# Designing a minibinder for a Viridiplantae Sm domain-containing protein

Target sequence: MSGDAASAQPTGSAKTPNDFLKSIKGRPVVVKLNSGVDYRGILACLDGYMNIAMEQTEEYVNGQLKNKYGDAFIRGNNVLYISTTKMTLGD

Starting binder: SEEEEEEEIEELIPEALNIIFEIMREIREMRERGEEDVLSEEGEEKFLRILREKFEEAAEREAGVSPDDPRVQDLLEGAMAFLKSFFERLRRQQ

All structures and effects on binding described here are computed predictions, untested by experiment.

## Along binder helices 1 and 3

Trial 1. What does p.Arg28Lys + p.Phe82Asp do to the binder?

Result: It ranks lower than the parent sequence, meaning the best design so far, and cannot be placed reliably. In the parent, binder Arg28 hydrogen-bonds to target Asn77, and binder Phe82 rests against target Pro17, Phe20 and Leu46. A charge probably suits that hydrophobic patch poorly, though either edit could be responsible.

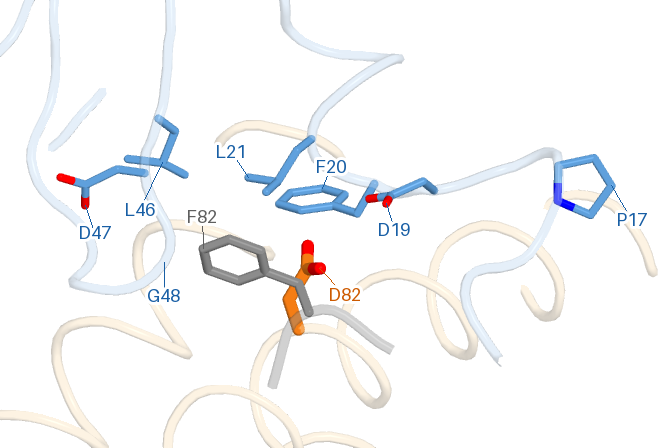
Binder p.Phe82Asp near target Pro17, Phe20 and Leu46, with the old side chain gray, the new one orange and target residues blue. In every panel, a dashed line is a polar contact in that particular model; some don't hold up in repeat predictions, and the text doesn't count them.

Trial 2. How does p.Ile13Val fare?

Result: The design ranks lower, and its position is uncertain. Binder Ile13, on helix 1, lies against target Ile24 and Arg27. Valine is one carbon smaller and may fill that space less well.

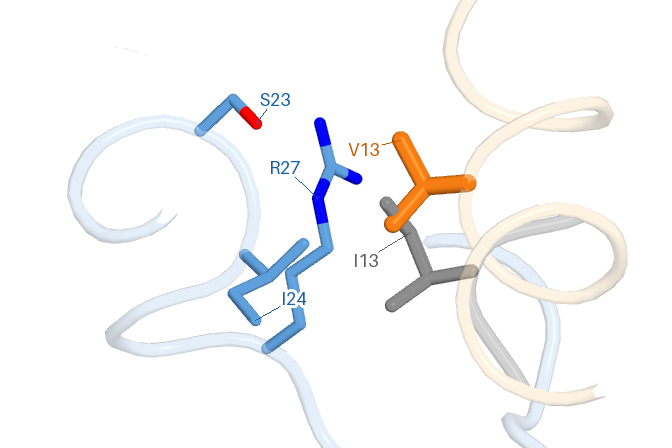
Binder p.Ile13Val beside target Ser23, Ile24 and Arg27.

Trial 3. What follows from p.Glu77Lys + p.Arg89Lys?

Result: The ranking is essentially unchanged, and the parent stays. Binder residue 77 touches target Lys15 with either charge. Binder Lys89 only grazes target Gly48 and Tyr49, losing arginine's hydrogen bond to the Gly48 backbone. Neither that bond nor the negative charge appears essential.

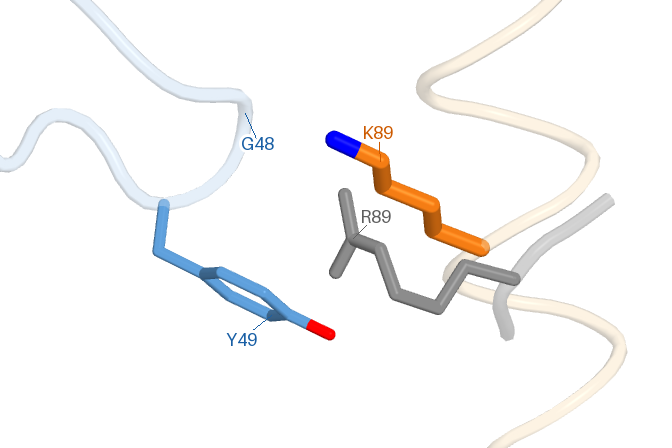
Binder p.Arg89Lys beside target Gly48 and Tyr49.

Trial 4. What is the effect of p.Glu11Ser?

Result: This variant ranks far lower, with no dependable binding arrangement. Binder Glu11 forms a salt bridge with target Lys86 in the parent, which a short, neutral serine cannot replace.

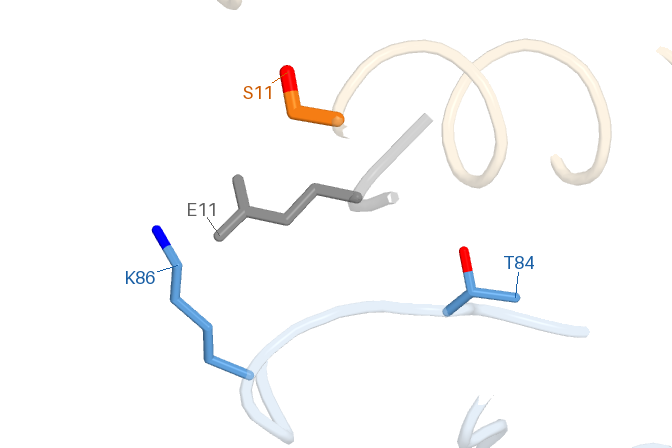
Binder p.Glu11Ser near target Thr84 and Lys86.

Trial 5. Where does p.Arg28Thr + p.Phe82Trp land?

Result: It ranks far lower, and its placement is unresolved. Threonine at binder position 28 may be too short to reach target Asn77, while tryptophan's double ring may crowd target Pro17, Phe20 and Leu46. The two effects cannot be separated.

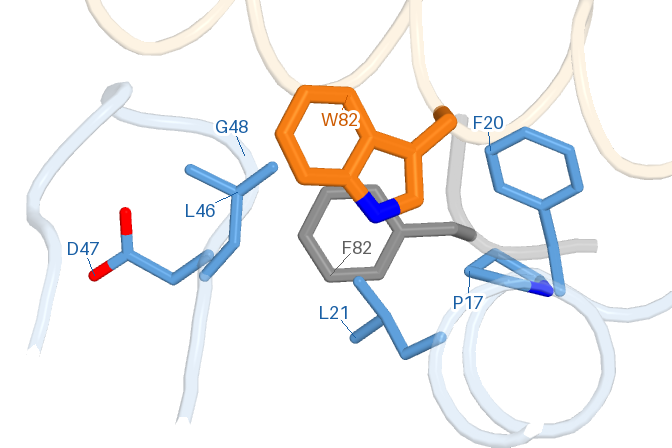
Binder p.Phe82Trp near target Pro17, Phe20 and Leu46.

Trial 6. How does p.Phe21Gln + p.Arg28Glu compare?

Result: The pair ranks far lower and yields no trustworthy complex. Binder Phe21 sits among target Leu46, Met50, Ile52 and Val79, nonpolar surroundings that probably disfavor glutamine. Reversing the charge of binder Arg28, the partner of target Asn77, may also contribute.

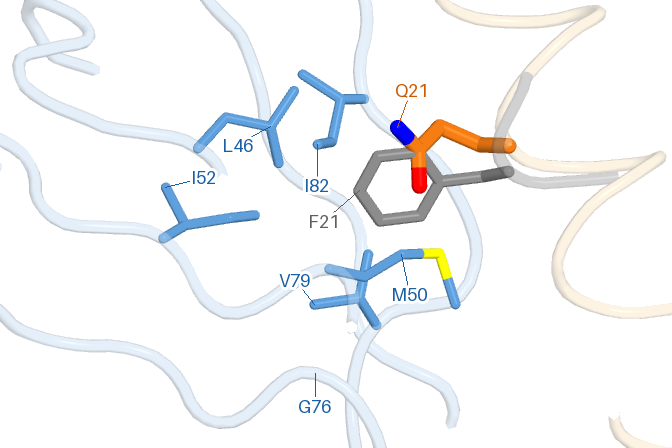
Binder p.Phe21Gln among target Leu46, Met50, Ile52 and Val79.

## Near the target's Lys15 loop and Ile82 strand

Trial 7. What happens with p.Glu10Asp + p.Gly78Ser?

Result: The design ranks higher and becomes the parent sequence. Binder Asp10 keeps the salt bridge to target Arg27. On helix 3, where glycine scarcely reached the target, Ser78 meets target Lys15, Asp19 and Phe20. Binder Ala16 also gains contact with target Phe20. Filling a small gap plausibly helps, but neither edit is tested alone.

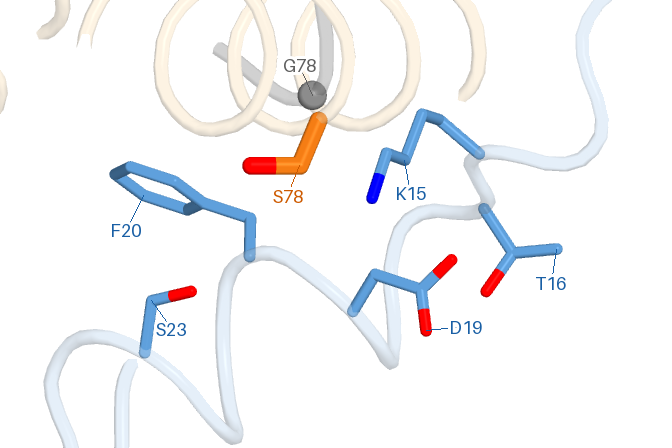
Binder p.Gly78Ser beside target Lys15, Asp19 and Phe20.

Trial 8. What does p.Pro14Ala change?

Result: It ranks higher and is carried forward as the parent sequence. Binder Ala14 retains proline's contacts with target Ile82 and Ser83, but not Thr84. Binder Ile9 now reaches target Arg27 and binder Glu11 reaches target Thr84, while binder Ala16 and Phe21 lose target Phe20 and Val79, respectively. Alanine restores a backbone NH, which may let helix 1 settle more favorably.

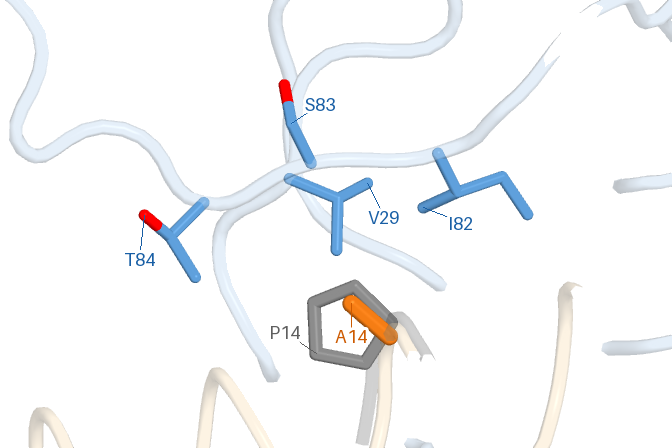
Binder p.Pro14Ala beside target Ile82, Ser83 and Thr84.

Trial 9. How does the binder respond to p.Asn18Ser + p.Ala81Asn?

Result: It ranks far lower. Binder Asn18 lies against target Tyr81 and Ile82 and hydrogen-bonds to the latter's backbone; serine keeps only a faint contact. Binder Asn81 adds a bond to the target Lys15 backbone while retaining alanine's contacts with target Thr16 and Pro17. That gain apparently cannot offset the losses, which include a salt bridge between binder Glu6 and target Arg27.

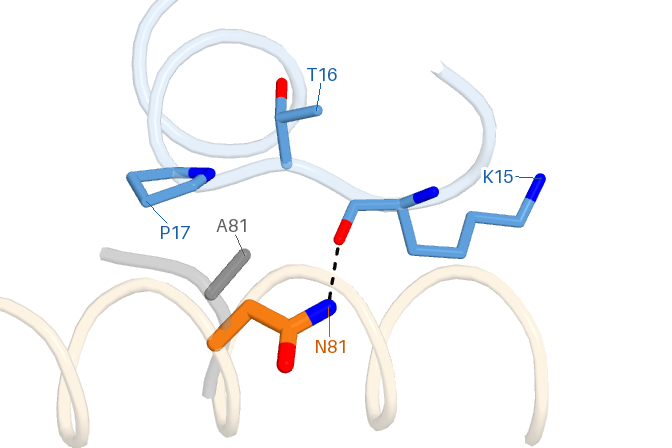
Binder p.Ala81Asn beside target Lys15, Thr16 and Pro17.

## Around target Met50 and Phe20

Trial 10. What comes of p.Arg28Tyr + p.Phe86Leu?

Result: The variant ranks far lower. Binder Arg28 leans on target Met50 in this parent, and tyrosine only brushes it. Binder residue 86 touches target Gly48 both before and after. The whole binder shifts, and its Glu6 and Ile9 lose target Arg27, so the cost may extend beyond the edited sites.

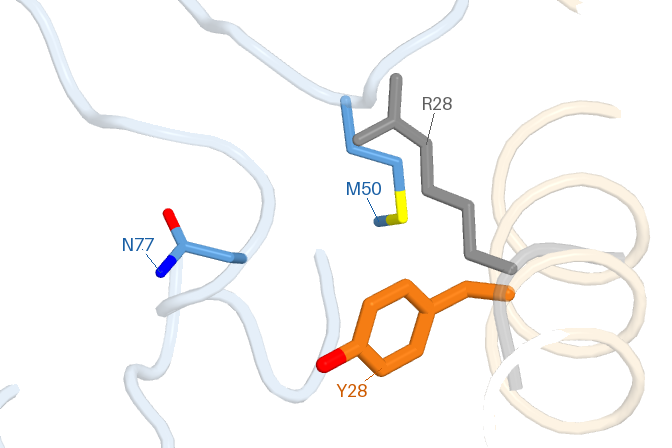
Binder p.Arg28Tyr near target Met50 and Asn77, with the old binder superimposed on the new pose.

Trial 11. How does p.Asn18Leu + p.Ala79Ile rank?

Result: Far lower than the parent sequence. Binder Leu18 cannot hydrogen-bond through its side chain and hardly meets target Tyr81 or Ile82. Binder Ile79 contacts target Phe20, as alanine did. As with serine at position 18, losing the bond to the target strand is a likely cost, though the second edit may matter too.

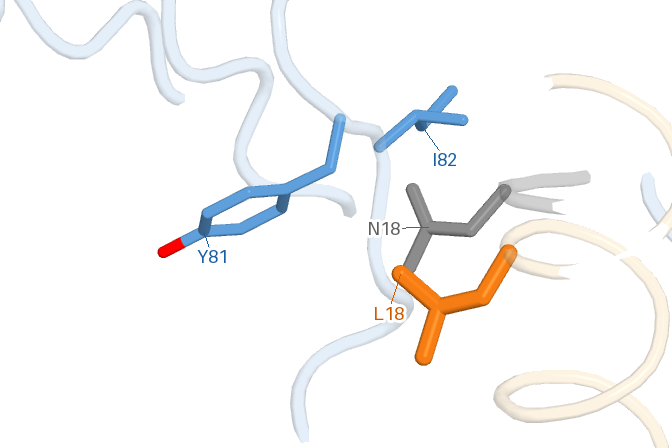
Binder p.Asn18Leu beside target Tyr81 and Ile82.

Trial 12. What does p.Met24Ser + p.Leu75Tyr produce?

Result: This design ranks lower. Binder residue 24 still touches target Met50, but binder residue 75 trades target Phe20 for Ser23. Giving up a hydrophobic partner may hurt, as may shrinking the methionine.

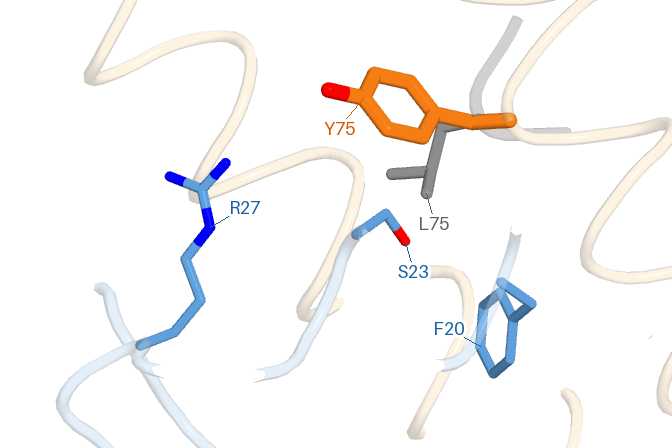
Binder p.Leu75Tyr near target Phe20, Ser23 and Arg27.

Trial 13. What is the outcome of p.Ala14Val + p.Phe82Ala?

Result: The pair ranks far lower. Binder Val14 adds target Thr84 to alanine's contacts. Binder Ala82 keeps target Pro17 and Phe20 but loses Leu21 and Leu46. Removing the ring probably leaves a hollow, and branched valine may also suit the helix less well.

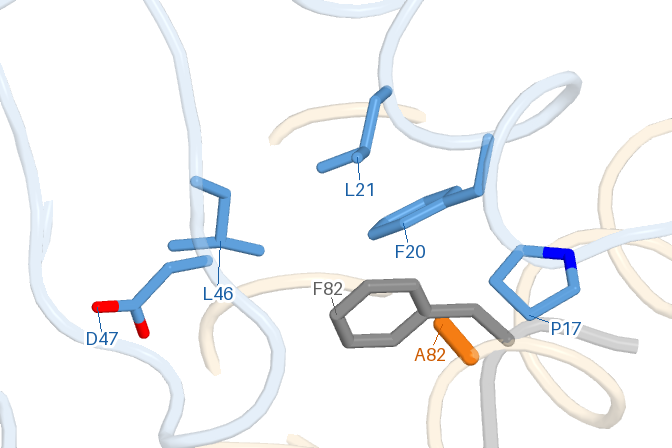
Binder p.Phe82Ala near target Pro17, Phe20, Leu21 and Leu46.

## Around target Arg27

Trial 14. What difference does p.Glu6Gln make?

Result: The binder ranks far lower. Its Glu6 forms a salt bridge with target Arg27, whereas glutamine makes no lasting contact, and binder Ile9, Glu11 and Ala14 each lose a partner. The two side chains are similar in size, so the charge seems to be what holds this end of helix 1.

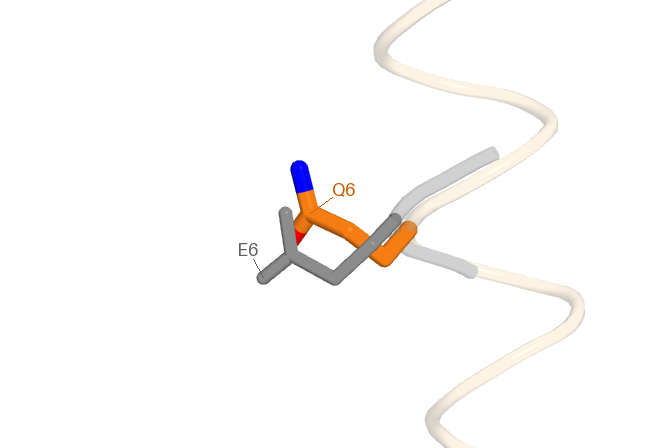
Binder p.Glu6Gln, with the old binder superimposed on the new pose and no target residue near enough to draw.

Trial 15. Where does p.Ile13Ser place the design?

Result: It ranks far lower. Binder Ser13 only skims target Ile24 and Arg27, where isoleucine sat firmly, and binder Glu6 and Ile9 also lose target Arg27. Like valine, serine probably offers too little nonpolar bulk.

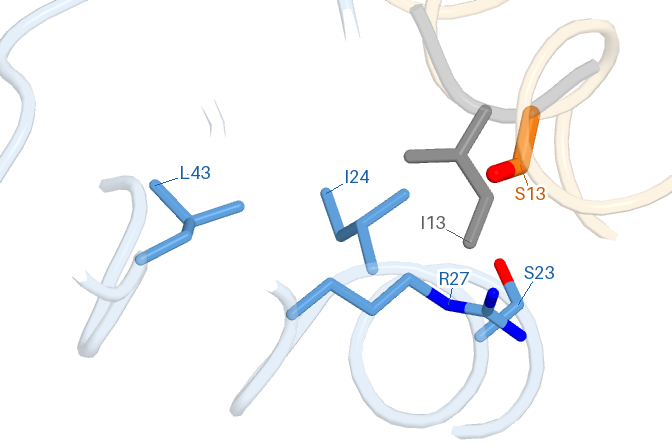
Binder p.Ile13Ser near target Ser23, Ile24 and Arg27.

Trial 16. And what of p.Ile13Glu?

Result: This too ranks far lower. Binder Glu13 touches target Ser23 and forms a salt bridge with target Arg27, but contact with target Ile24 and the bridge from binder Glu6 both disappear. A new charge pair seems a poor substitute for isoleucine's hydrophobic fit.

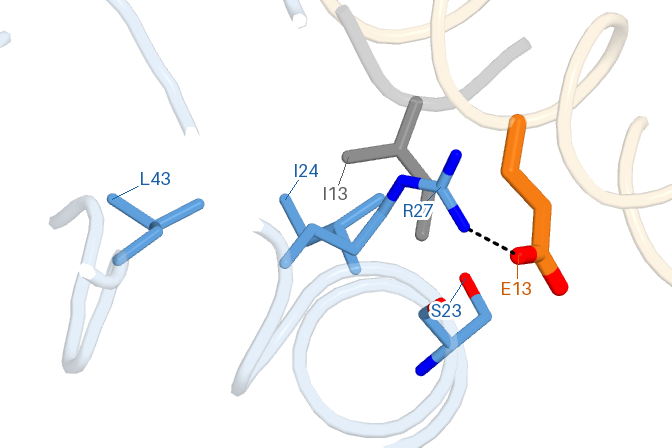
Binder p.Ile13Glu near target Ser23, Ile24 and Arg27.

## The face formed by target Phe20 and Leu46

Trial 17. How does p.Asn18Leu + p.Phe82Val perform?

Result: It ranks far lower, and no reliable arrangement emerges. Binder Leu18 cannot supply asparagine's bond to the target Ile82 backbone, and binder Val82 is probably too small to span target Pro17, Phe20, Leu21 and Leu46. Either change could account for the drop.

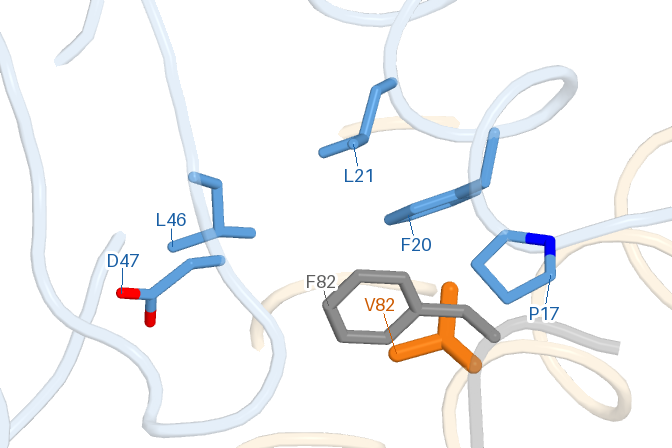
Binder p.Phe82Val near target Pro17, Phe20, Leu21 and Leu46.

Trial 18. What results from p.Phe21Leu + p.Phe82Tyr?

Result: The design ranks higher and takes over as the parent sequence. Binder Tyr82 preserves phenylalanine's contacts and adds hydrogen bonds to the backbone of target Leu46 and Asp47. Binder Leu21 keeps target Met50 but gives up Leu46, Ile52 and Ile82, while binder Leu17 gains target Leu43. A ring of similar size with an added hydroxyl plausibly helps, and the smaller leucine may make room, but the credit cannot be divided.

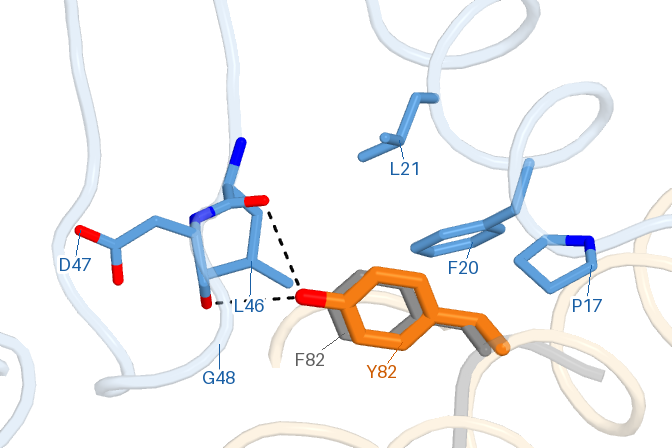
Binder p.Phe82Tyr beside target Pro17, Phe20, Leu46 and Asp47.

Trial 19. What effect does p.Ala16Ser have?

Result: It ranks lower and is not kept. Binder Ala16 rests on target Phe20 in this parent, while serine makes only marginal contact, and binder Glu6 loses its bridge to target Arg27. A methyl group probably suits the aromatic ring better than a hydroxyl does.

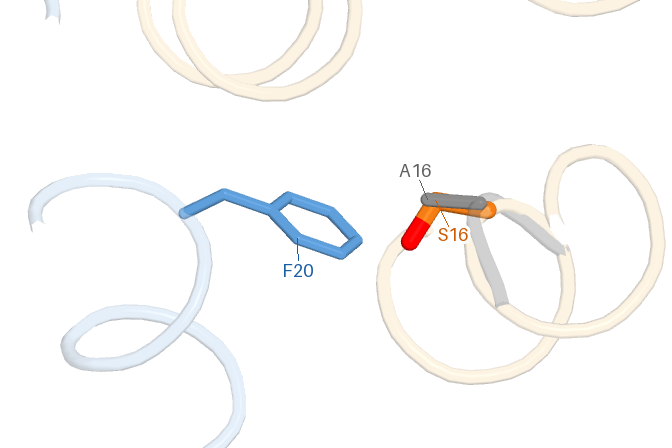
Binder p.Ala16Ser beside target Phe20.

## The whole interface

The best design comes from trial 18 and carries p.Glu10Asp + p.Pro14Ala + p.Phe21Leu + p.Gly78Ser + p.Phe82Tyr. It ranks far higher than the starting binder, and its interface is predicted with confidence.

Final binder: SEEEEEEEIDELIAEALNIILEIMREIREMRERGEEDVLSEEGEEKFLRILREKFEEAAEREAGVSPDDPRVQDLLESAMAYLKSFFERLRRQQ

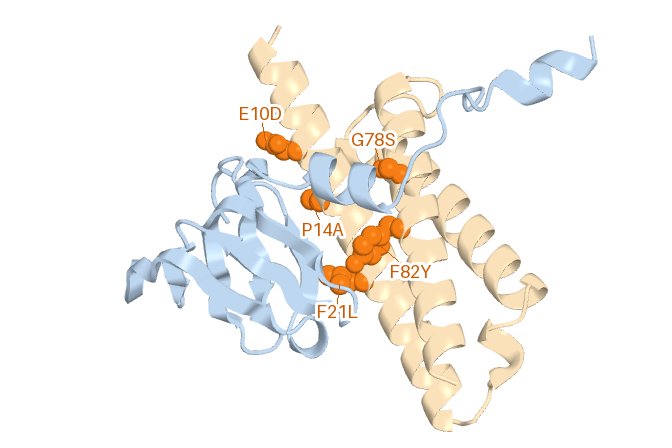
The final complex, with the target pale blue, the binder pale orange and side chains that differ from the start shown as orange spheres.

The predictions favor a binder that covers the target's hydrophobic face with two helices. Target Phe20 is met by binder Ala16, Leu17, Leu75, Ser78, Ala79 and Tyr82, and target Met50 by binder Leu21, Met24, Arg25 and Arg28. Binder position 82 appears to need a single aromatic ring, with tyrosine also reaching the target backbone. Position 13 favors isoleucine against target Ile24, and position 14 favors alanine over proline.

Polar contacts border that face. The predictions favor acidic residues at binder positions 6 and 10 for target Arg27, glutamate at 11 near target Thr84 and Lys86, and asparagine at 18 for the target Ile82 backbone. Binder positions 77 and 89 look more tolerant.

They argue against neutralizing binder Glu6, putting serine at 11 or 16, and making 13 smaller or charged. On weaker evidence from paired edits, they also disfavor replacing binder Asn18 or Arg28, a polar residue at 21, and a small, charged or oversized side chain at 82.